Engineer: The target is an N-acetyltransferase domain-containing protein from Cloacibacillus.

Target sequence: MNAEYEIISLSARQELIPEAAVWFASKWGIAAEEYEESMRQAAADESAAVPNWYVVTDECGAVIAGAGVIENDFHDRTDLTPNLCALFVEEPHRRRGIAPRLLGAALAAARAAGIKKLYLVTEHENLYERYGWRHIAYAAGGDGAKMRVYESPEA

Starting minibinder: MIVSRSELKEIMRRLKKFKEENGSISDEELKEIYEEVLEEKGEEVDLKSRASRYYLWHLRRMLDKGLTEESVPYVFR

Computed backbone of the complex, before any changes:
């Protein structure tokens, strides 16, 4: 097994979709069927920039990290699109540069498809600045809760 | 934690009833009904989670569009 982490686009490795959908559901509490439907939509139209889903597997093939790019991450700033979402790295694999590599891979793919910027919403402060993202706005969820919106770094 | 279709249908029924009785429903009232139903069903609710944001976003949009609990399976697949 290769010791370096490979970023896998689920549109290119569709056999991983069922396992990845279950993994995202386990981390984020949205049903696996919802993730699988989005992942299969991405696989069905490779020319579409959105949605797209990325995972990282360990040497045994288990999913240990992932992220998605969707049109809107459930907030009122629909003009700040598309959104990087669901970024998670399993604890034993943290602090090894996986998160910035996932962010970079998603951004590079978006740019190859003609999208200049990605946005994300988060409750965190001082996390995404370390990866060159900039806090540019606030967005509100369905219950009015405010979140920070970050814009992807310049190329 | 995944919120079931049965739970989402009950939340929608209560939101719809509240709006009918009161003319409108505020962000705080939406949140309170969401929490109340899930707590009654024994769920531990984390309002700051991405899951709660997902459910609350769609519930608000359903209510604003005049949709009912019968739309739940089509909104939350």
């Amino acid at each position: 097994m290769n010791a370096e982490y490979e970023i896998i686009s689920l549109s290119a490795r569709q056999e991983l979709i069922p396992e990845a959908a279950v993994w995202f559901a386990s981390k984020w509490g949205i049903a696996a069927e919802e993730y699988e439907e989005s992942m299969r939509q991405a696989a069905a139209d490779e020319s579409a920039a959105v949605p797209n889903w990325y995972v990282v597997t360990d040497e045994c093939g288990a999913v240990i990290a992932g992220a998605g790019v969707i049109e809107n991450d459930f907030h009122d700033r629909t003009d700040l699109t598309p959104n990087l979402c669901a970024l998670f790295v399993e604890e034993p694999h943290r602090r090894r540069g996986i998160a910035p590599r996932l962010l970079g891979a998603a951004l590079a793919a978006a740019r190859a498809a003609g999208i200049k910027k990605l946005y994300l919403v988060t409750e965190h402060e001082n996390l995404y600045e370390r990866y060159g993202w900039r806090h540019i706005a606030y967005a509100a969820g369905g219950d009015g809760a405010k979140m920070r919106v970050y814009e992807s770094p310049e190329a | 934690m995944i919120v079931s279709r049965s739970e989402l249908k009950e939340i929608m029924r209560r939101l719809k009833k509240f709006k009918e009785e009161n003319g409108s429903i505020s962000d705080e009232e939406l949140k309170e009904i969401y929490e109340e139903v899930l707590e009654e069903k024994g769920e531990e609710v984390d309002l700051k989670s991405r899951a709660s944001r997902y459910y609350l976003w769609h519930l608000r949009r359903m209510l604003d569009k005049g949709l009912t609990e019968e739309s739940v399976p089509y909104v939350f697949r």

Analyst: All structures and binding outcomes here are predicted from models of the complex, not measured.

Engineer: What happens to the binder with I2A in its opening loop, plus R50I, Y54R and L56F in helix 3?

Analyst: This mutant is predicted to be very harmful, and has no reliable pose. Binder R50 normally packs against target W28 and C85, hydrogen-bonds to Y35 and forms a salt bridge with D73. Isoleucine cannot make those polar bonds. Y54R also removes a ring from target I30, E34 and F74, so several losses may contribute.

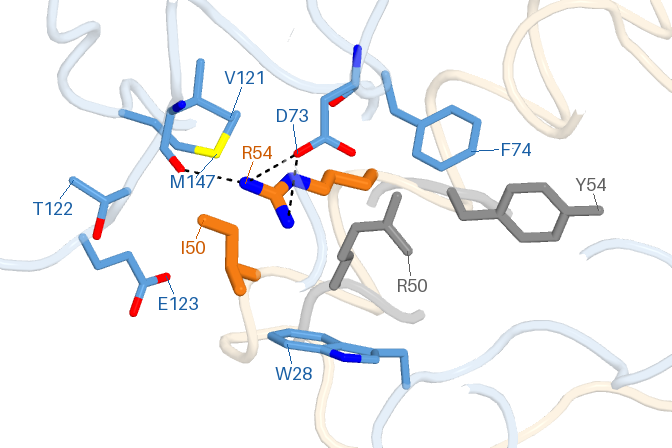
R50I and Y54R near target W28, D73 and F74, with old side chains gray, new ones orange and target residues blue. Each close-up shows one of several predicted models, with close polar atoms joined by dashes; the text counts only contacts that most of the models share.

Engineer: How about M1Q and W57M?

Analyst: The pair is predicted to be strongly harmful, leaving the binder's placement uncertain. Binder M1 only grazes target G29, whereas W57 in helix 3 rests on the target loop at F74, H75 and D76. Losing that broad ring to a flexible methionine seems the likelier cause.

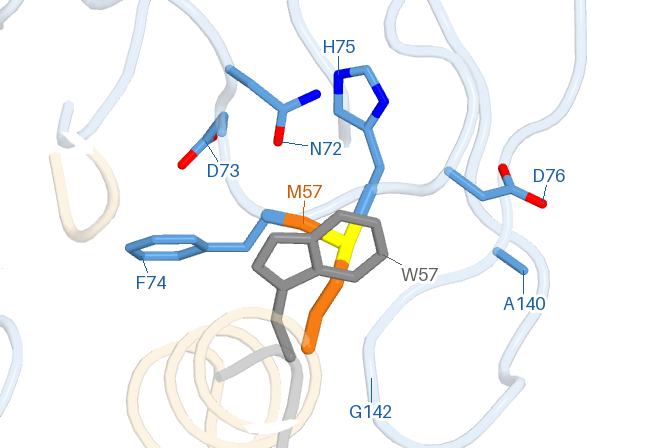
W57M beside target F74, H75 and D76.

Engineer: And L30R, K48R, A51V and H58A?

Analyst: They are predicted to be harmful, with no dependable pose. Binder L30, K48 and H58 lie at the fringe of the interface, while A51 in helix 3 sits against target G29. A branched valine might crowd that spot, but the contacts single out no cause.

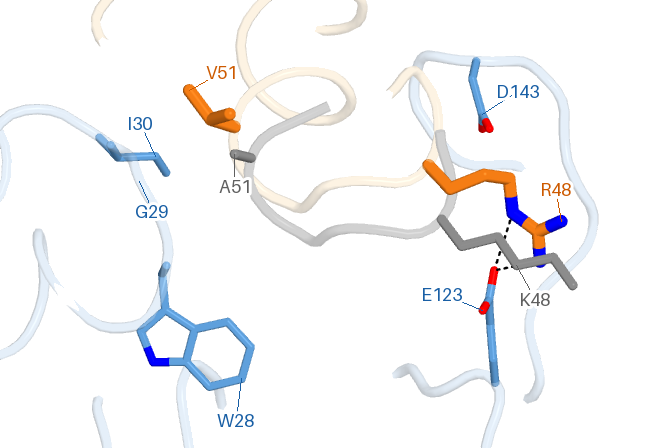
A51V and K48R near target G29, I30 and E123.

Engineer: What do I11V, K31R, E43V and R50Y do?

Analyst: Together they are predicted to be helpful, and become the baseline, the design that later edits build on. Binder Y50 trades arginine's salt bridge for a hydrogen bond to target D73 and packs against W28, I30 and F74. A ring with a polar tip plausibly suits this greasy patch bordered by an acid. In helix 2, R31 hydrogen-bonds to the backbone of target G142 and lies against D143, which lysine only brushed. Neither new valine makes steady contact, though no edit can take sole credit.

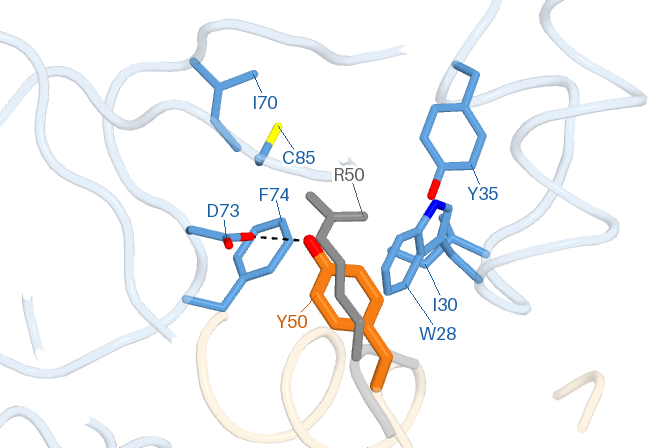
R50Y among target W28, I30, D73 and F74.

Engineer: From there, what about L47A, K48D, Y54F and H58K?

Analyst: The prediction is very harmful, and no convincing pose emerges. In the baseline, binder loop residues L47 and K48 skim target D143, so K48D may bring like charges together. Y54F keeps a ring for target I30 and F74 but drops the hydroxyl, and H58K alters a glancing contact with F74. Their effects cannot be separated.

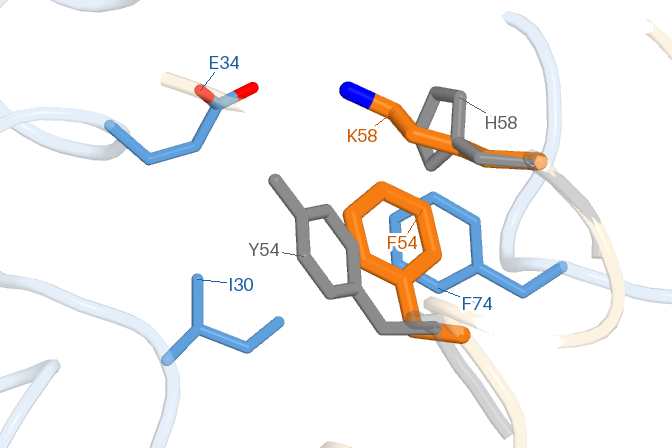
Y54F and H58K overlaid on the earlier pose, near target I30, E34 and F74.

Engineer: Suppose helix 3 takes Y50L and R53Q?

Analyst: That is predicted to be severely harmful, with no trustworthy placement. Binder Y50 hydrogen-bonds to target D73, and R53 holds it through both a salt bridge and a backbone hydrogen bond. Leucine has no polar tip and glutamine no charge, so the pair probably loosens the hold on that aspartate.

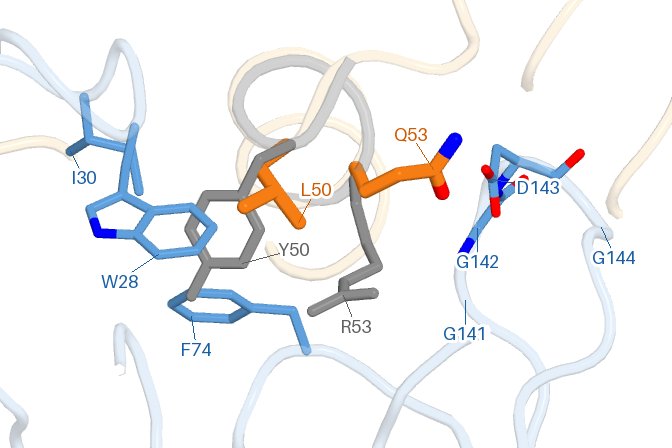
Y50L and R53Q overlaid on the earlier pose, near target W28, F74 and G141.

Engineer: What comes of L47Q, A51R, Y54G and L56E?

Analyst: This mutant is predicted to be highly harmful and finds no clear pose. Binder Y54 gives up its packing on target I30 and F74 for a glycine, which tends to weaken helices. A51R puts bulk against target G29, and L56E puts an acid beside target D143. Any of these could matter.

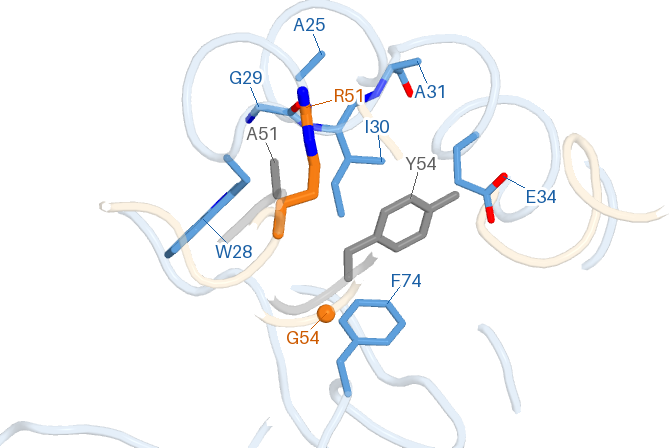
Y54G and A51R overlaid on the earlier pose, near target G29, I30 and F74.

Engineer: And R31M with R53E?

Analyst: They are predicted to be very harmful, and the docking is unresolved. Methionine cannot reproduce binder R31's hydrogen bond to the backbone of target G142. Glutamate replaces binder R53's attraction to target D73 with likely repulsion.

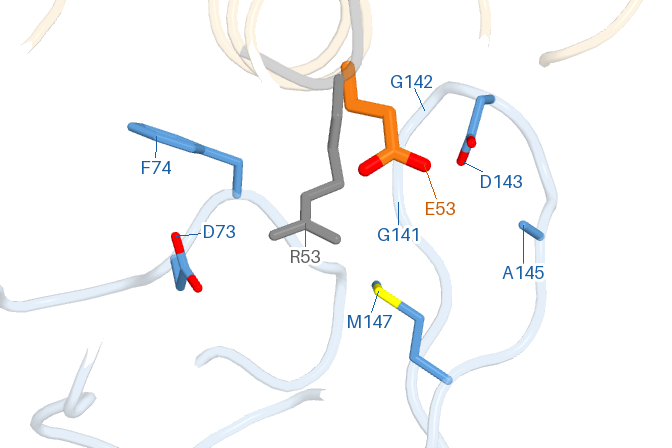
R53E overlaid on the earlier pose, near target D73, F74 and M147.

Engineer: How does R31E with L56Y fare?

Analyst: It is predicted to be strongly harmful, again without a credible pose. Binder R31 and L56 both lie against target G142 and D143. Glutamate may repel that acidic loop, and tyrosine may be too large for the space leucine fills.

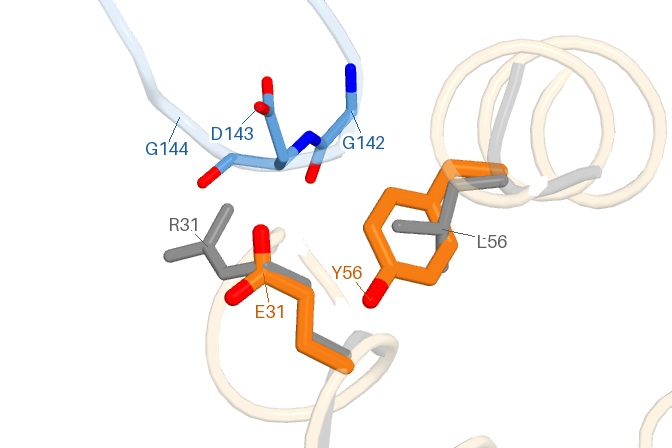
R31E and L56Y overlaid on the earlier pose, near target G142 and D143.

Engineer: What about R53M and Y54T, plus V75M and R77N in the binder's tail?

Analyst: The set is predicted to be very harmful, and its position is uncertain. Methionine cannot keep binder R53's salt bridge to target D73, and threonine offers target I30 and F74 far less surface than Y54. The tail edits also change residues beside target E34 and E37, so the blame may be shared.

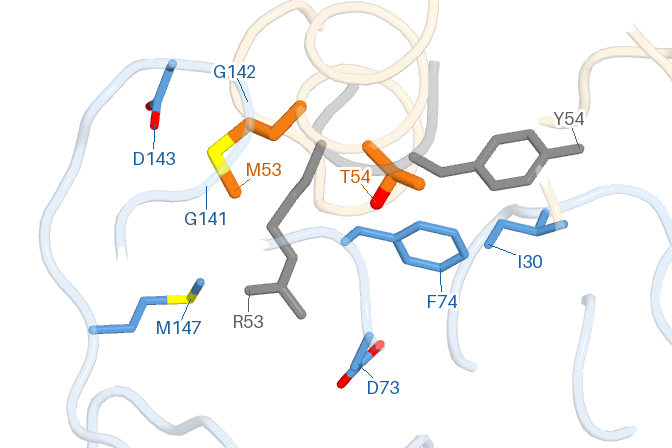
R53M and Y54T near target I30, D73 and F74.

Engineer: What happens with D27G and E29D in helix 2?

Analyst: These are predicted to be very helpful, and form the new baseline. Neither original residue has a steady target contact, and binder G27 only grazes target D143, but the pose shifts. Binder L30 now packs on D143, and I2 on target G29 and I30. Binder R31 leaves the backbone of target G142 for that of D143, with which it also forms a salt bridge. Removing a nearby acid may let helix 2 settle against this loop, although the direct contacts explain little.

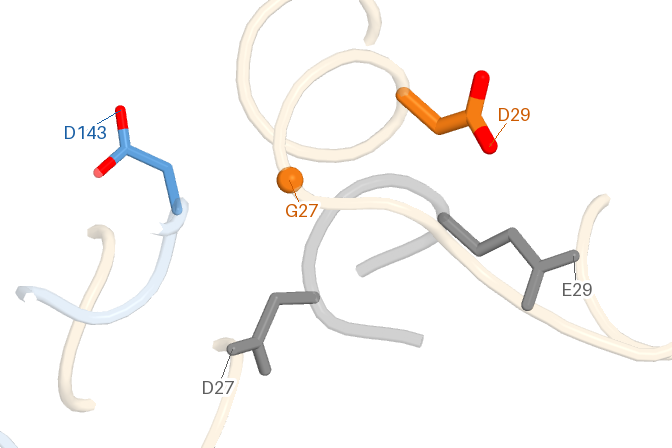
D27G and E29D with target D143.

Engineer: On that baseline, what do K48L and A51Q do?

Analyst: They are predicted to be harmless, with no clear gain, so they are not kept. Binder position 48 makes no steady contact either way. Q51 still packs on target G29 and adds a hydrogen bond to its backbone, so more than alanine can fit here. Elsewhere, the binder gains some contacts with target E34 and loses some with I30, which may cancel out.

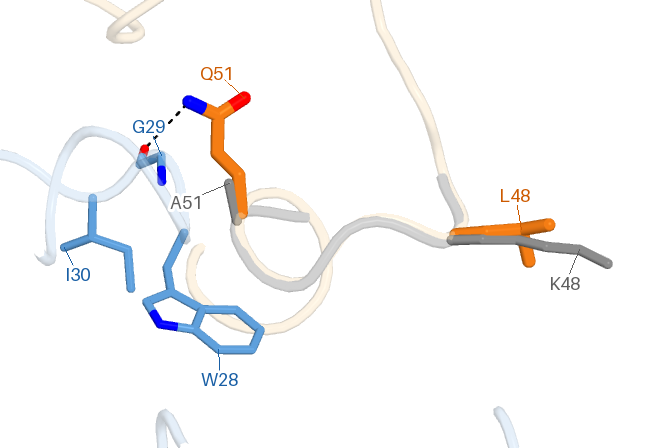
A51Q and K48L near target W28, G29 and I30.

Engineer: And I2K with F76Q, near the binder's two ends?

Analyst: This pair is predicted to be harmless, and the baseline stays. Binder position 2 loses its packing on target G29 and I30. Binder F76 lies among target residues including I30, Y35, W53 and F74, whereas Q76 rests on G29 and A31. Losing so much packing at no apparent cost suggests that these end contacts are dispensable.

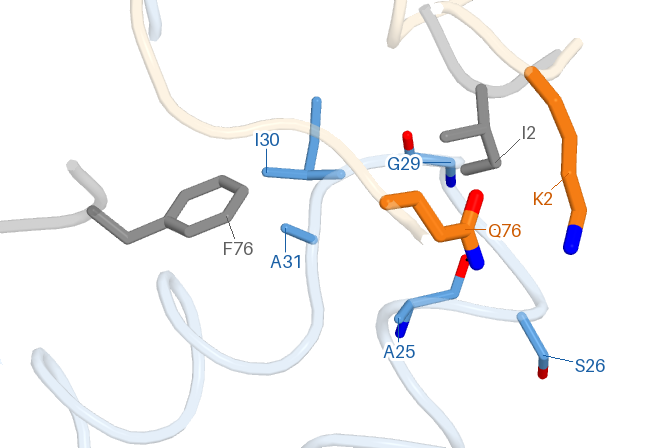
F76Q and I2K near target G29, I30 and A31, with the old binder overlaid on the new pose.

Engineer: What about R53K and Y54W?

Analyst: The mutant is predicted to be very harmful. Binder W54 packs on target I30 and F74 just as tyrosine does. K53, however, pairs with target E123, abandoning arginine's salt bridge to D73 and packing on M147. Positive charge alone may therefore be insufficient, though tryptophan's bulk could also contribute.

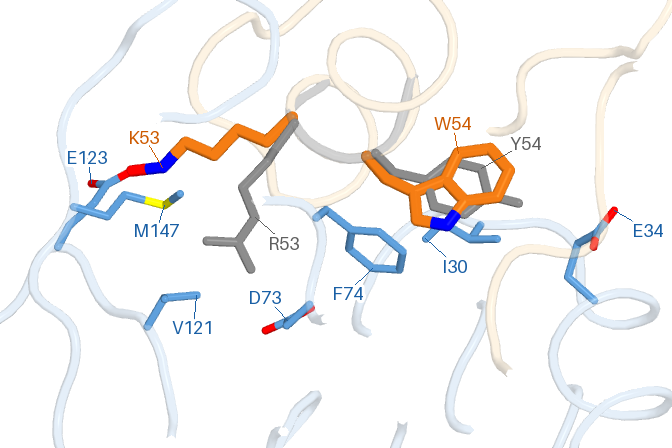
R53K and Y54W near target I30, D73, F74 and E123.

Engineer: How do R31Y, R53K, Y54K and F76Y turn out?

Analyst: They are predicted to be severely harmful, with no reliable pose. Tyrosine cannot replace binder R31's salt bridge to target D143, and Y54K takes the ring away from target I30 and F74. R53K may again let go of target D73. The added hydroxyl at binder position 76 cannot be judged amid those changes.

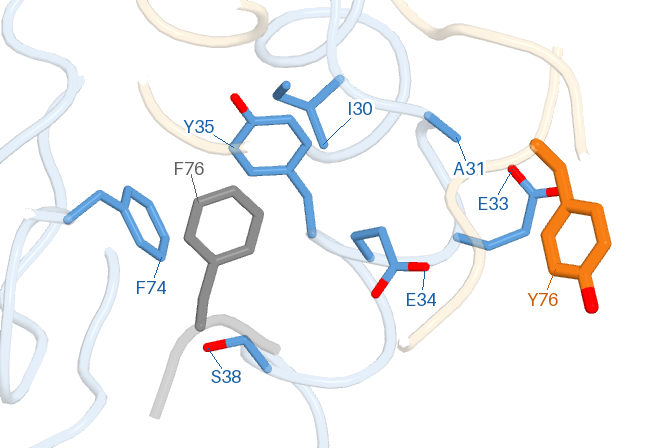
F76Y overlaid on the earlier pose, near target I30, E34 and Y35.

Engineer: And Y54E with F76L?

Analyst: That combination is predicted to be harmful. Binder E54 still touches target F74, but loses I30 and brings a negative charge close to E34. Binder L76 has no steady contact. Since the F76Q mutant tolerates losing that ring, the change at 54 is the stronger suspect.

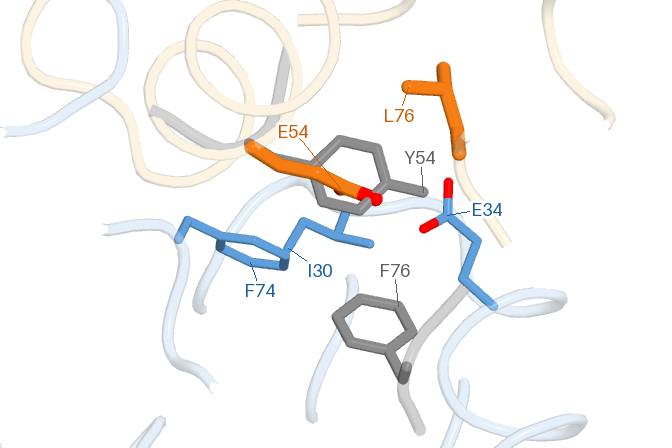
F76L and Y54E near target I30, E34 and F74, with the old binder overlaid on the new pose.

Engineer: What is the effect of R31I and W57I?

Analyst: It is predicted to be strongly harmful. Binder I31 still touches target D143, but without the salt bridge or backbone hydrogen bond. Binder I57 keeps target F74 and H75, yet misses D76, G141 and G142. Tryptophan seems broad enough to span both target loops, while isoleucine reaches just one. Either loss could account for the drop.

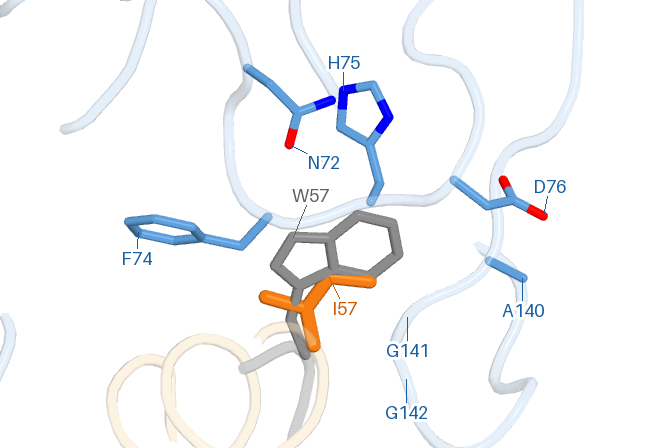
W57I near target F74, H75, D76 and G142.

Engineer: What about R53Q and Y55R?

Analyst: These are predicted to be very harmful. Binder Q53 loses target D73 and M147, and merely brushes the region around G141 and D143. Binder R55 gives up tyrosine's packing on target I30. The result fits a need for arginine at 53, without isolating it.

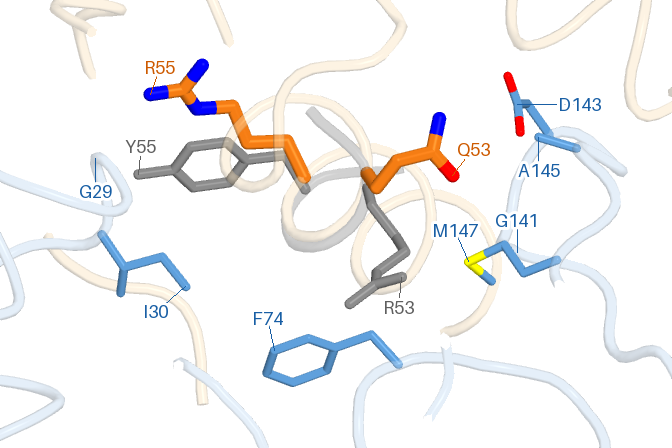
R53Q and Y55R near target G29, I30, G141 and M147.

Engineer: And I2N with Y54F?

Analyst: The pair is predicted to be helpful, and is kept. Binder N2 makes no steady target contact, while F54 retains target I30 and F74 and adds packing on E34. The tail rearranges, with the backbone of binder F76 and R77 hydrogen-bonding to target E34. The hydroxyl at 54 appears unnecessary, so the earlier harmful mutant containing Y54F may reflect its other edits or its different baseline. Neither edit here earns the credit alone.

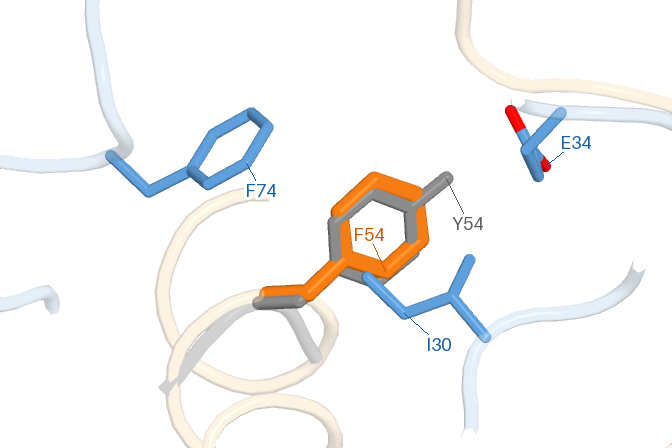
Y54F beside target I30, E34 and F74.

Engineer: Which design comes out best overall?

Analyst: This one, carrying I2N, I11V, D27G, E29D, K31R, E43V, R50Y and Y54F. It is predicted to be far better than the start, and its modelled interface is confident.

Final sequence: MNVSRSELKEVMRRLKKFKEENGSISGEDLREIYEEVLEEKGVEVDLKSYASRFYLWHLRRMLDKGLTEESVPYVFR

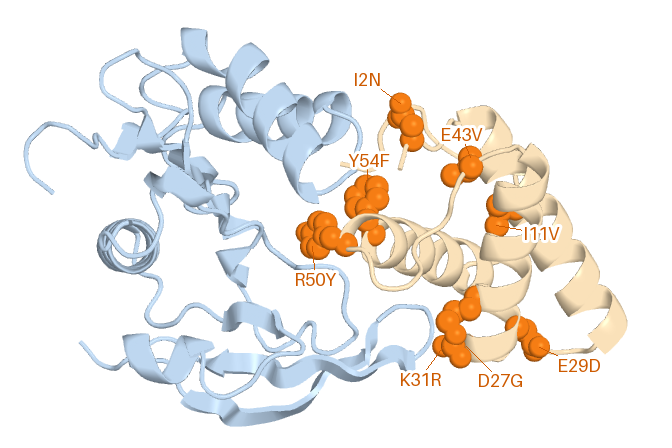
The final complex, with the target pale blue, the binder pale orange and side chains that differ from the start as orange spheres.

Engineer: What does this target want from a binder?

Analyst: The predictions favor aromatic packing flanked by arginines, mostly on helix 3. Binder position 50 suits tyrosine, which covers target W28, I30 and F74 while bonding to D73. Position 54 suits phenylalanine or tyrosine against target I30 and F74, and 57 suits tryptophan along target F74 to D76. Arginine is favored at binder 53 for target D73, and at 31 for target D143, where binder L30 and L56 also pack. Binder positions 2 and 76 look more forgiving.

Since edits come in groups, each preference is an inference. The predictions argue against placing acids near target E34, D73 or D143, stripping away the central rings, or replacing either arginine, even with lysine at 53.